Mutating a nanobody against a Streptomyces acyl carrier protein

The target was an acyl carrier protein from Streptomyces: MASDREELLTQLTEFVQERLLSEPDPQGLAPDTPLLEWGILTSMNTAQLLTYIRDELGTNIPPTELTGTNFQNLDSITDLVLTLR

The starting nanobody, numbered sequentially along the chain, was: QVQLQESGGGLVQSGGSLRLSCAASRNILSLNAMGWYRQAPGNQRELVASIARSGSTFYVDSVKGRFTISRDIAENTVYLQMNSLNPEDTAVYYCKGIMRRGDKAVSYWGKGTQVTVSS

Computed backbone of the complex, before any changes:
């Protein structure tokens, strides 16, 4: 549902703000911000995100879904998690 | 620490063009990405365009075909060429840079430059 997606997007956005940025940047992080191309999300810190999604959001992302397209931005990550629920 | 200085804003008639510049205090290839944001009165700041270290560019739909982001590595400067301007493009335009420091990213913001498009 739209409210479920909005809640999930909010939770993922807060994770990026709190764990992947040295200081919160509320004006500089939007759902379409290119996380991979900007180096906010890297192969090294993707594990933190996957652990969060598994432990706090209840979704286990299979290795076949760990693609640049799926992890490009918060929108794509949110959509992936929704499809795997 | 990175300092970013915007220039090139001003008043322009609808249909006109402006080129914004953002000079960085260090080699722009040391930044993972640089970009332009804008904020109109009463609105949230929004991304307009960005360029990654690789040279890959990103544009929001409202500016595609009208705005072009580019860089001059030797001058440590990123540009935003804005064509076919309309009054809805009126905003303060901010330069942003982002750099990885360890396992986290750090954002740097310029002070902004006003762009006003008259009808």
């Amino acid at each position: 549902m739209a409210s479920d997606r909005e809640e999930l997007l909010t939770q993922l956005t807060e994770f990026v703000q709190e764990r992947l940025l040295s200081e919160p940047d509320p004006q500089g992080l939007a759902p379409d911000t290119p996380l991979l191309e900007w180096g906010i999300l890297t192969s090294m810190n993707t594990a933190q995100l996957l652990t969060y999604i598994r432990d706090e959001l209840g979704t286990n992302i299979p290795p076949t879904e760990l693609t640049g397209t799926n992890f490009q931005n918060l929108d794509s990550i949110t959509d992936l998690v929704l499809t795997l629920r | 620490q990175v300092q970013l200085q915007e220039s090139g804003g001003g008043l322009v008639q609808s249909g006109g063009s402006l080129r914004l510049s953002c000079a960085a205090s260090r080699n722009i290839l040391s930044l993972n990405a640089m970009g332009w944001y804008r904020q109109a009165p009463g609105n949230q700041r929004e991304l307009v365009a960005s360029i990654a270290r690789s040279g890959s560019t990103f544009y929001v739909d409202s500016v595609k075909g009208r705005f072009t982001i580019s860089r001059d590595i030797a001058e440590n400067t990123v540009y935003l060429q804005m064509n076919s301007l309309n009054p809805e493009d009126t905003a303060v335009y901010y330069c942003k840079g982002i750099m990885r420091r360890g396992d986290k990213a750090v954002s740097y913001w310029g002070k902004g430059t006003q762009v006003t498009v008259s009808s």

All structures and outcomes here were computed by a model, and none was measured in an assay.

The first candidate was A33G, in the binder's CDR1, where the alanine rested against the target's W38. The mutant was predicted to perform far worse than the starting design. Glycine made no lasting contact, and the binder's F58 came away from the target's P34. Losing one methyl group probably left a gap beside the tryptophan and loosened the loop.

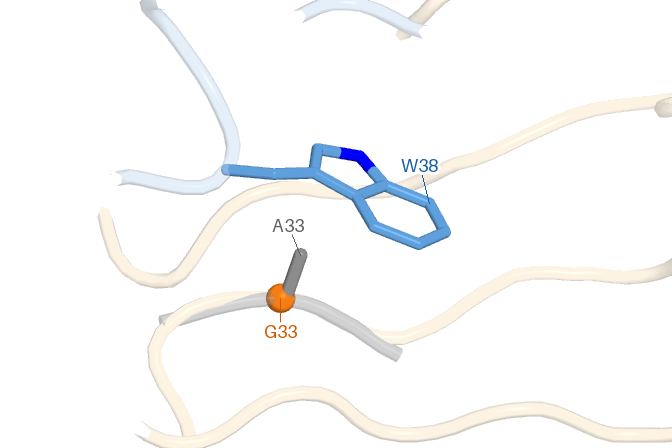
A33G beside the target's W38, with the old side chain in gray, the new one in orange and target residues in blue. Each close-up shows one of several predicted models, with close polar atoms joined by dashes; only those that persist from model to model count as bonds in the text.

Next came I98W in CDR3, replacing an isoleucine that lay against the target's W38 and I40. The model said it greatly weakened the interface. No reliable binding arrangement emerged, so there were no contacts to read, but a second large ring system may not have fitted beside W38.

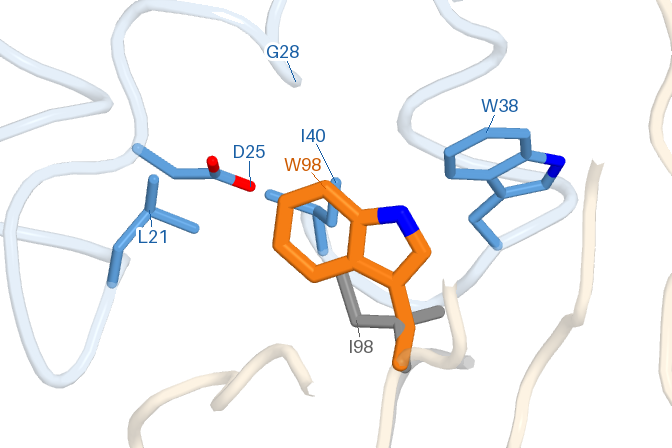
I98W with target residues L21, D25, G28, W38 and I40.

A33K returned to the alanine touching the target's W38. With this mutation, predicted affinity fell. The lysine still touched W38 and formed a salt bridge and a hydrogen bond with the target's E37, while the binder's D103 gained bonds to N45 and Q48. However, the binder's S50, F58 and R100 each lost a contact. The long side chain seemed to disturb more than it added, suggesting that this position suited something small, though larger than glycine.

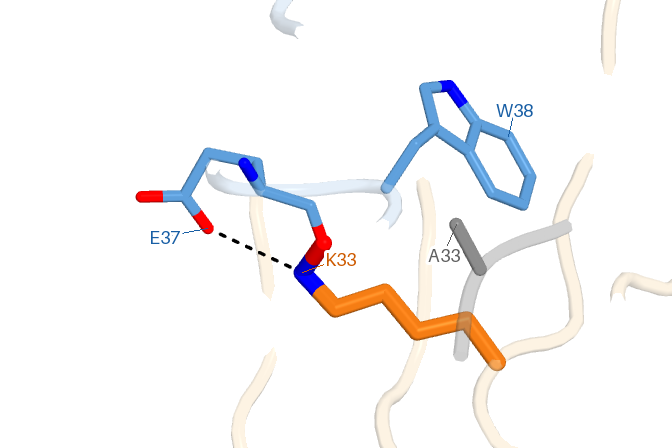
A33K with the target's E37 and W38.

A105G changed a CDR3 alanine that touched the target's I40 and made backbone-to-backbone hydrogen bonds with L20 and S22. It was predicted to hinder binding. The backbone bonds survived but the I40 contact vanished, so the nonpolar side chain was probably contributing in its own right.

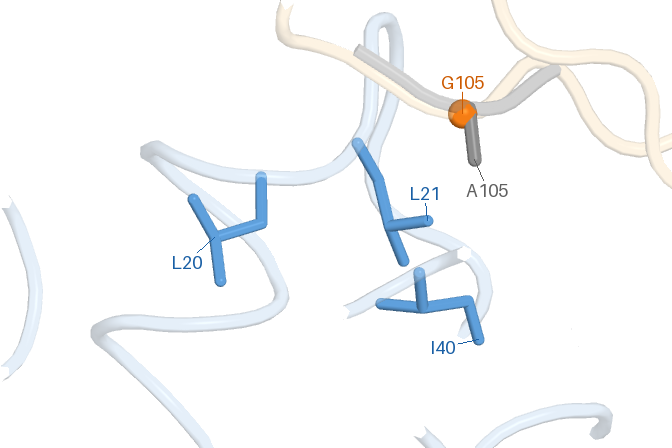
A105G with target residues L20, L21 and I40.

N32D altered a CDR1 asparagine that only grazed the target's E37, W38 and G39. The computed consequence was weaker binding. Aspartate brushed E37 and W38 but no longer G39, and the binder's R45 gained a hydrogen bond to the target's Q27. A negative charge near E37 may have been unwelcome.

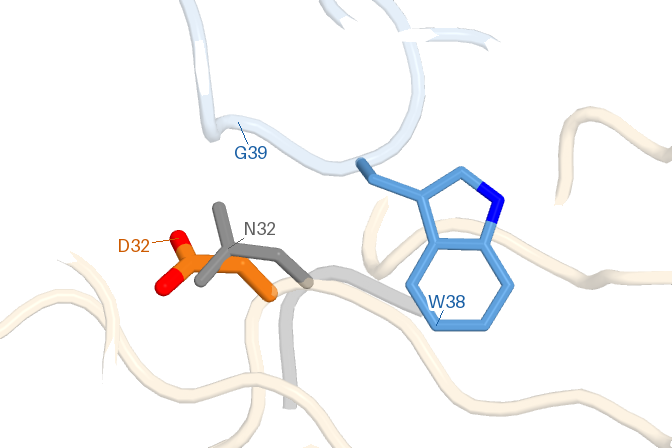
N32D near the target's W38 and G39.

N32V put valine at the same lightly engaged position. This form was predicted to perform worse than the working design, still the original sequence. It too lost touch with G39, although the binder's D103 gained a bond to the target's N45. Since valine is uncharged, repulsion could not explain both results. The asparagine's amide may itself have mattered, though such faint contacts left the reason uncertain.

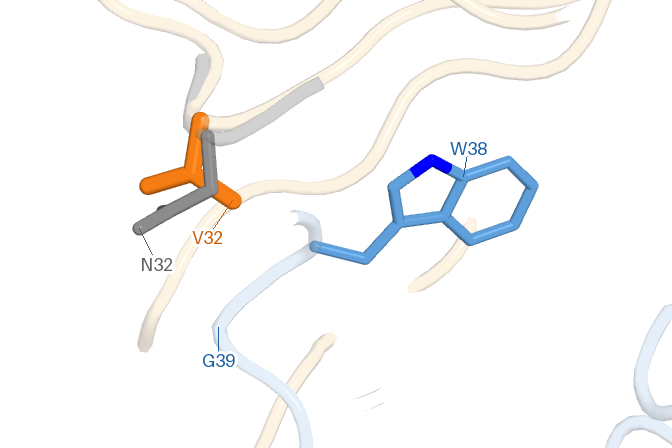
N32V near the target's W38 and G39.

F58H replaced the CDR2 phenylalanine that sat on the target's P34. The model said it strengthened the interface, and it became the working design. The contacts did not explain this: histidine had no persistent partner, and the binder's S50 lost its hydrogen bond to the target's W38.

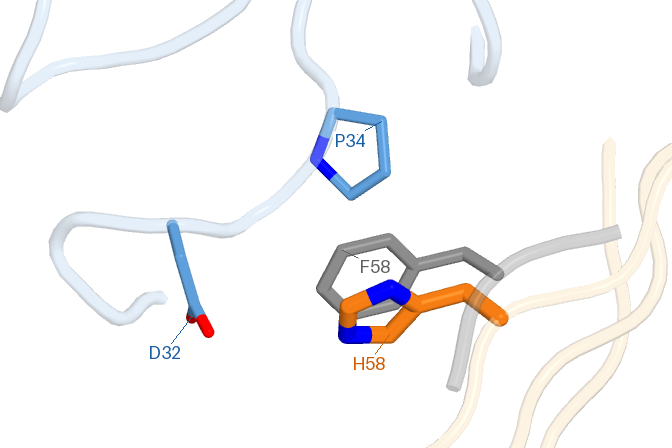
F58H with the target's D32 and P34.

R100Q changed a CDR3 arginine that hydrogen-bonded to the backbone of the target's G39 and leaned on T42. Expected affinity dropped, so the arginine stayed. Glutamine scarcely reached either residue. The binder's N32 and D103 picked up bonds to the target's W38 backbone and N45, respectively, but these apparently did not compensate in this sequence.

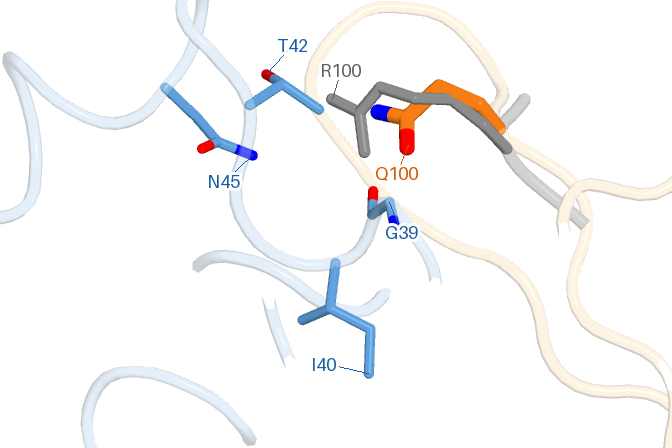
R100Q with target residues G39, I40, T42 and N45.

A52N + I98T combined two mutations. A52, in CDR2, had touched the target's E37, and I98 had touched W38 and I40. The pair was predicted to help binding, and both joined the working design. N52 hydrogen-bonded to E37, while T98 gave up I40 but stayed against W38 and bonded to its backbone. The binder's N32 also settled against the target's G39, and L47 and H58 against P34. Compact polar side chains plausibly satisfied the polar groups around the tryptophan, but neither mutation was tested alone, so neither could be given the credit.

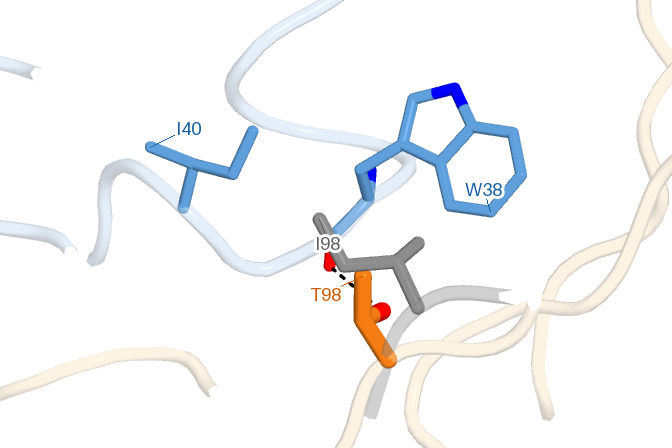
The I98T mutation with the target's W38 and I40.

H58Y swapped the histidine, now resting on the target's P34, for tyrosine. The modelled consequence was essentially preserved binding, and histidine was retained. Tyrosine made the same contact, suggesting that either ring could cover the proline.

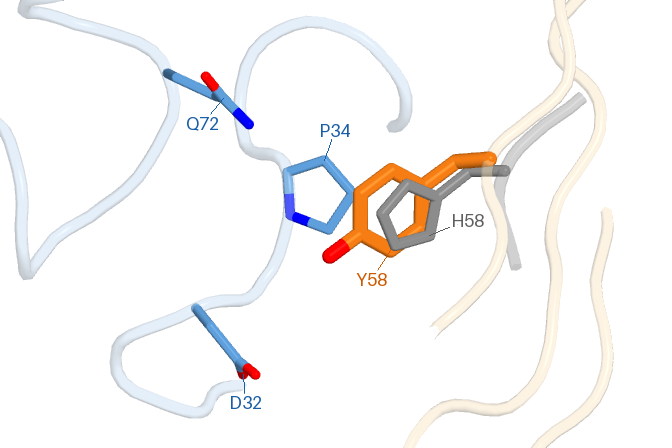
H58Y with target residues D32, P34 and Q72.

R100Q was then tried in the updated sequence, where the arginine still bonded to the target's G39 backbone and touched T42. The mutant was predicted to outperform the working design and took its place. As before, glutamine only skimmed G39 and T42, and the binder's N32 gained a bond to the W38 backbone. These similar contacts did not explain the reversal. The background now included N52 and T98, so the value of position 100 appeared to depend on the surrounding sequence.

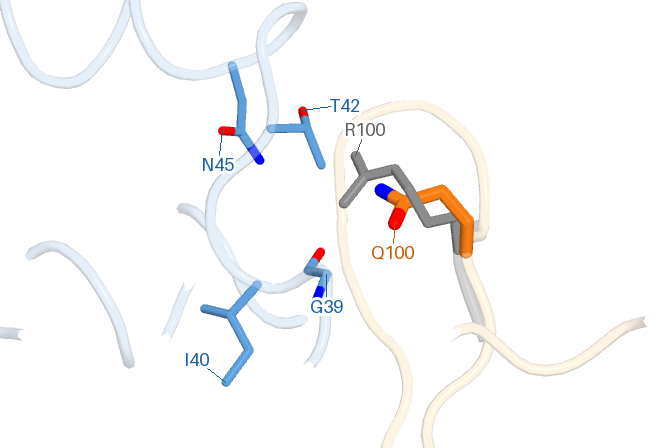
R100Q in the background containing N52 and T98, with the target's G39, I40, T42 and N45.

A33T + G35I changed two CDR1 residues, the alanine against the target's W38 and a glycine that just brushed it. The model said the pair severely weakened the interface, and it found no dependable placement for the binder. Two branched side chains may have crowded the space occupied by W38, although their effects could not be separated.

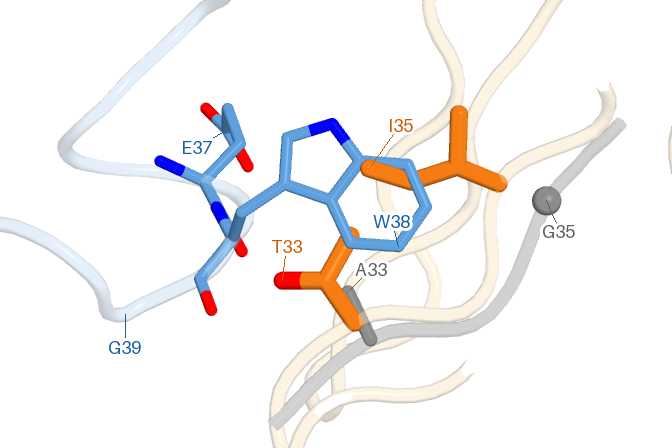
A33T + G35I laid onto the earlier design's pose, with the target's E37, W38 and G39.

A105I enlarged the alanine that touched the target's I40 and paired with the L20 and S22 backbone. Predicted affinity rose, and the mutation was carried forward. Isoleucine kept those contacts and added L21. The binder's K104 gained a bond to the target's R19 backbone, N32 moved its bond from the W38 backbone to that of G39, and D103 let go of N45. Together with A105G, this suggested that the hydrophobic patch formed by L21 and I40 rewarded fuller coverage.

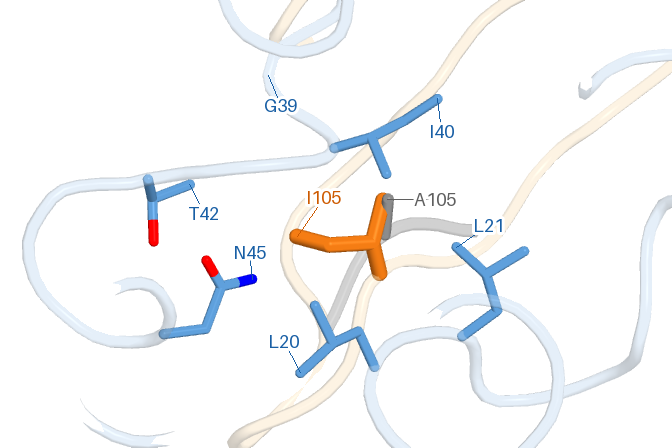
A105I with target residues L20, L21, G39, I40, T42 and N45.

H58Y was tested again, with histidine still on the target's P34. It was predicted to be roughly neutral for binding, and the working design was unchanged. Tyrosine now reached the target's E37 as well as P34, but the extra contact evidently added little.

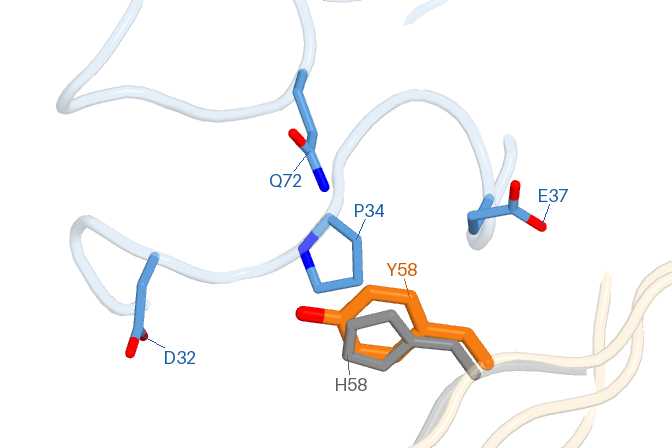
H58Y in the background containing I105, with the target's D32, P34, E37 and Q72.

G35R placed arginine at the CDR1 glycine that lay just within reach of the target's W38. The computed consequence was much weaker binding, with no convincing complex. Both candidates that added a side chain here ended this way, consistent with the tryptophan needing the room that glycine left.

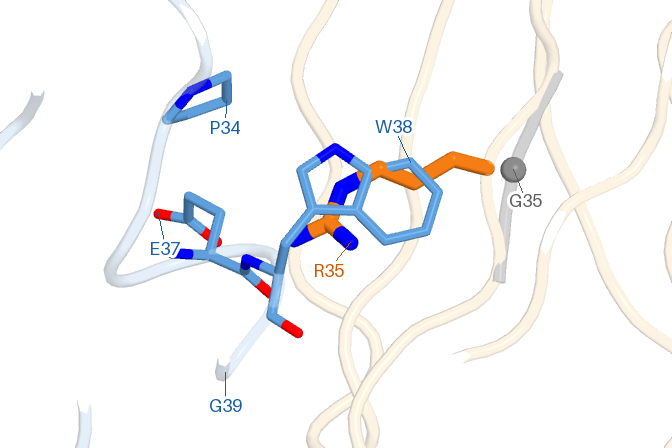
G35R laid onto the earlier design's pose, with the target's P34, E37, W38 and G39.

S50R replaced a CDR2 serine lying against the target's W38. This form was predicted to perform far worse than the working design. Arginine touched W38 and G28 and bonded to the G28 backbone, but the binder shifted. Its framework Y37 lost both G28 and W38 and bonded to the target's D25 instead, while N52 made new contacts with W38 and the E37 backbone. The long side chain probably displaced Y37 from a better arrangement.

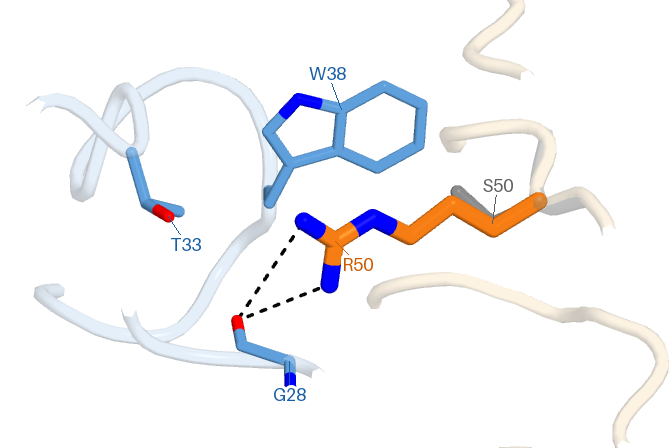
S50R with the target's G28, T33 and W38, showing the old binder laid onto the new pose.

The best design overall carried A52N + F58H + I98T + R100Q + A105I. It was predicted to bind far better than the starting nanobody, with a confidently modelled interface.

Its sequence was: QVQLQESGGGLVQSGGSLRLSCAASRNILSLNAMGWYRQAPGNQRELVASINRSGSTHYVDSVKGRFTISRDIAENTVYLQMNSLNPEDTAVYYCKGTMQRGDKIVSYWGKGTQVTVSS

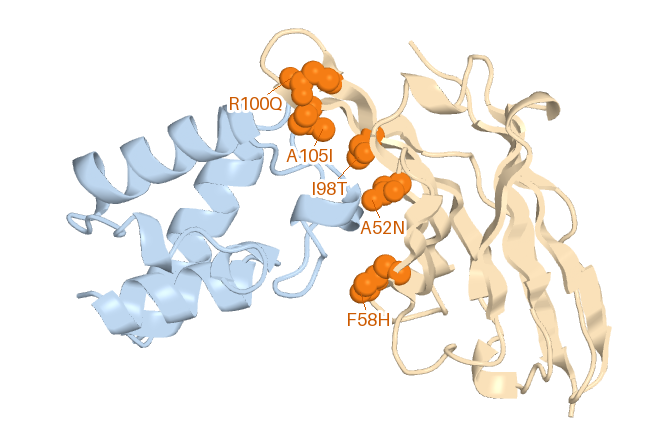
The final complex, with the target in pale blue, the binder in pale orange and the side chains that differ from the start as orange spheres.

For this target, the predictions favored a close, uncrowded fit around its W38, supplied by the binder's A33, Y37, L47, S50, K96 and T98. They favored alanine at 33, glycine at 35 and serine at 50, along with the compact hydrogen-bonding pair N52 and T98. Position 105 did best with a larger hydrophobic side chain covering the target's L21 and I40 while its backbone paired with L20 and S22.

The binder's K96, S107 and W109 held the target's D25, and Y37 and K96 bonded to the G28 backbone, though none of these was mutated. Asparagine was preferred at 32, histidine and tyrosine served about equally at 58 over the target's P34, and glutamine was favored at 100 only once N52 and T98 were present. The predictions argued against glycine at 33 or 105 and against long or bulky side chains around W38, even when they offered a new salt bridge or hydrogen bond.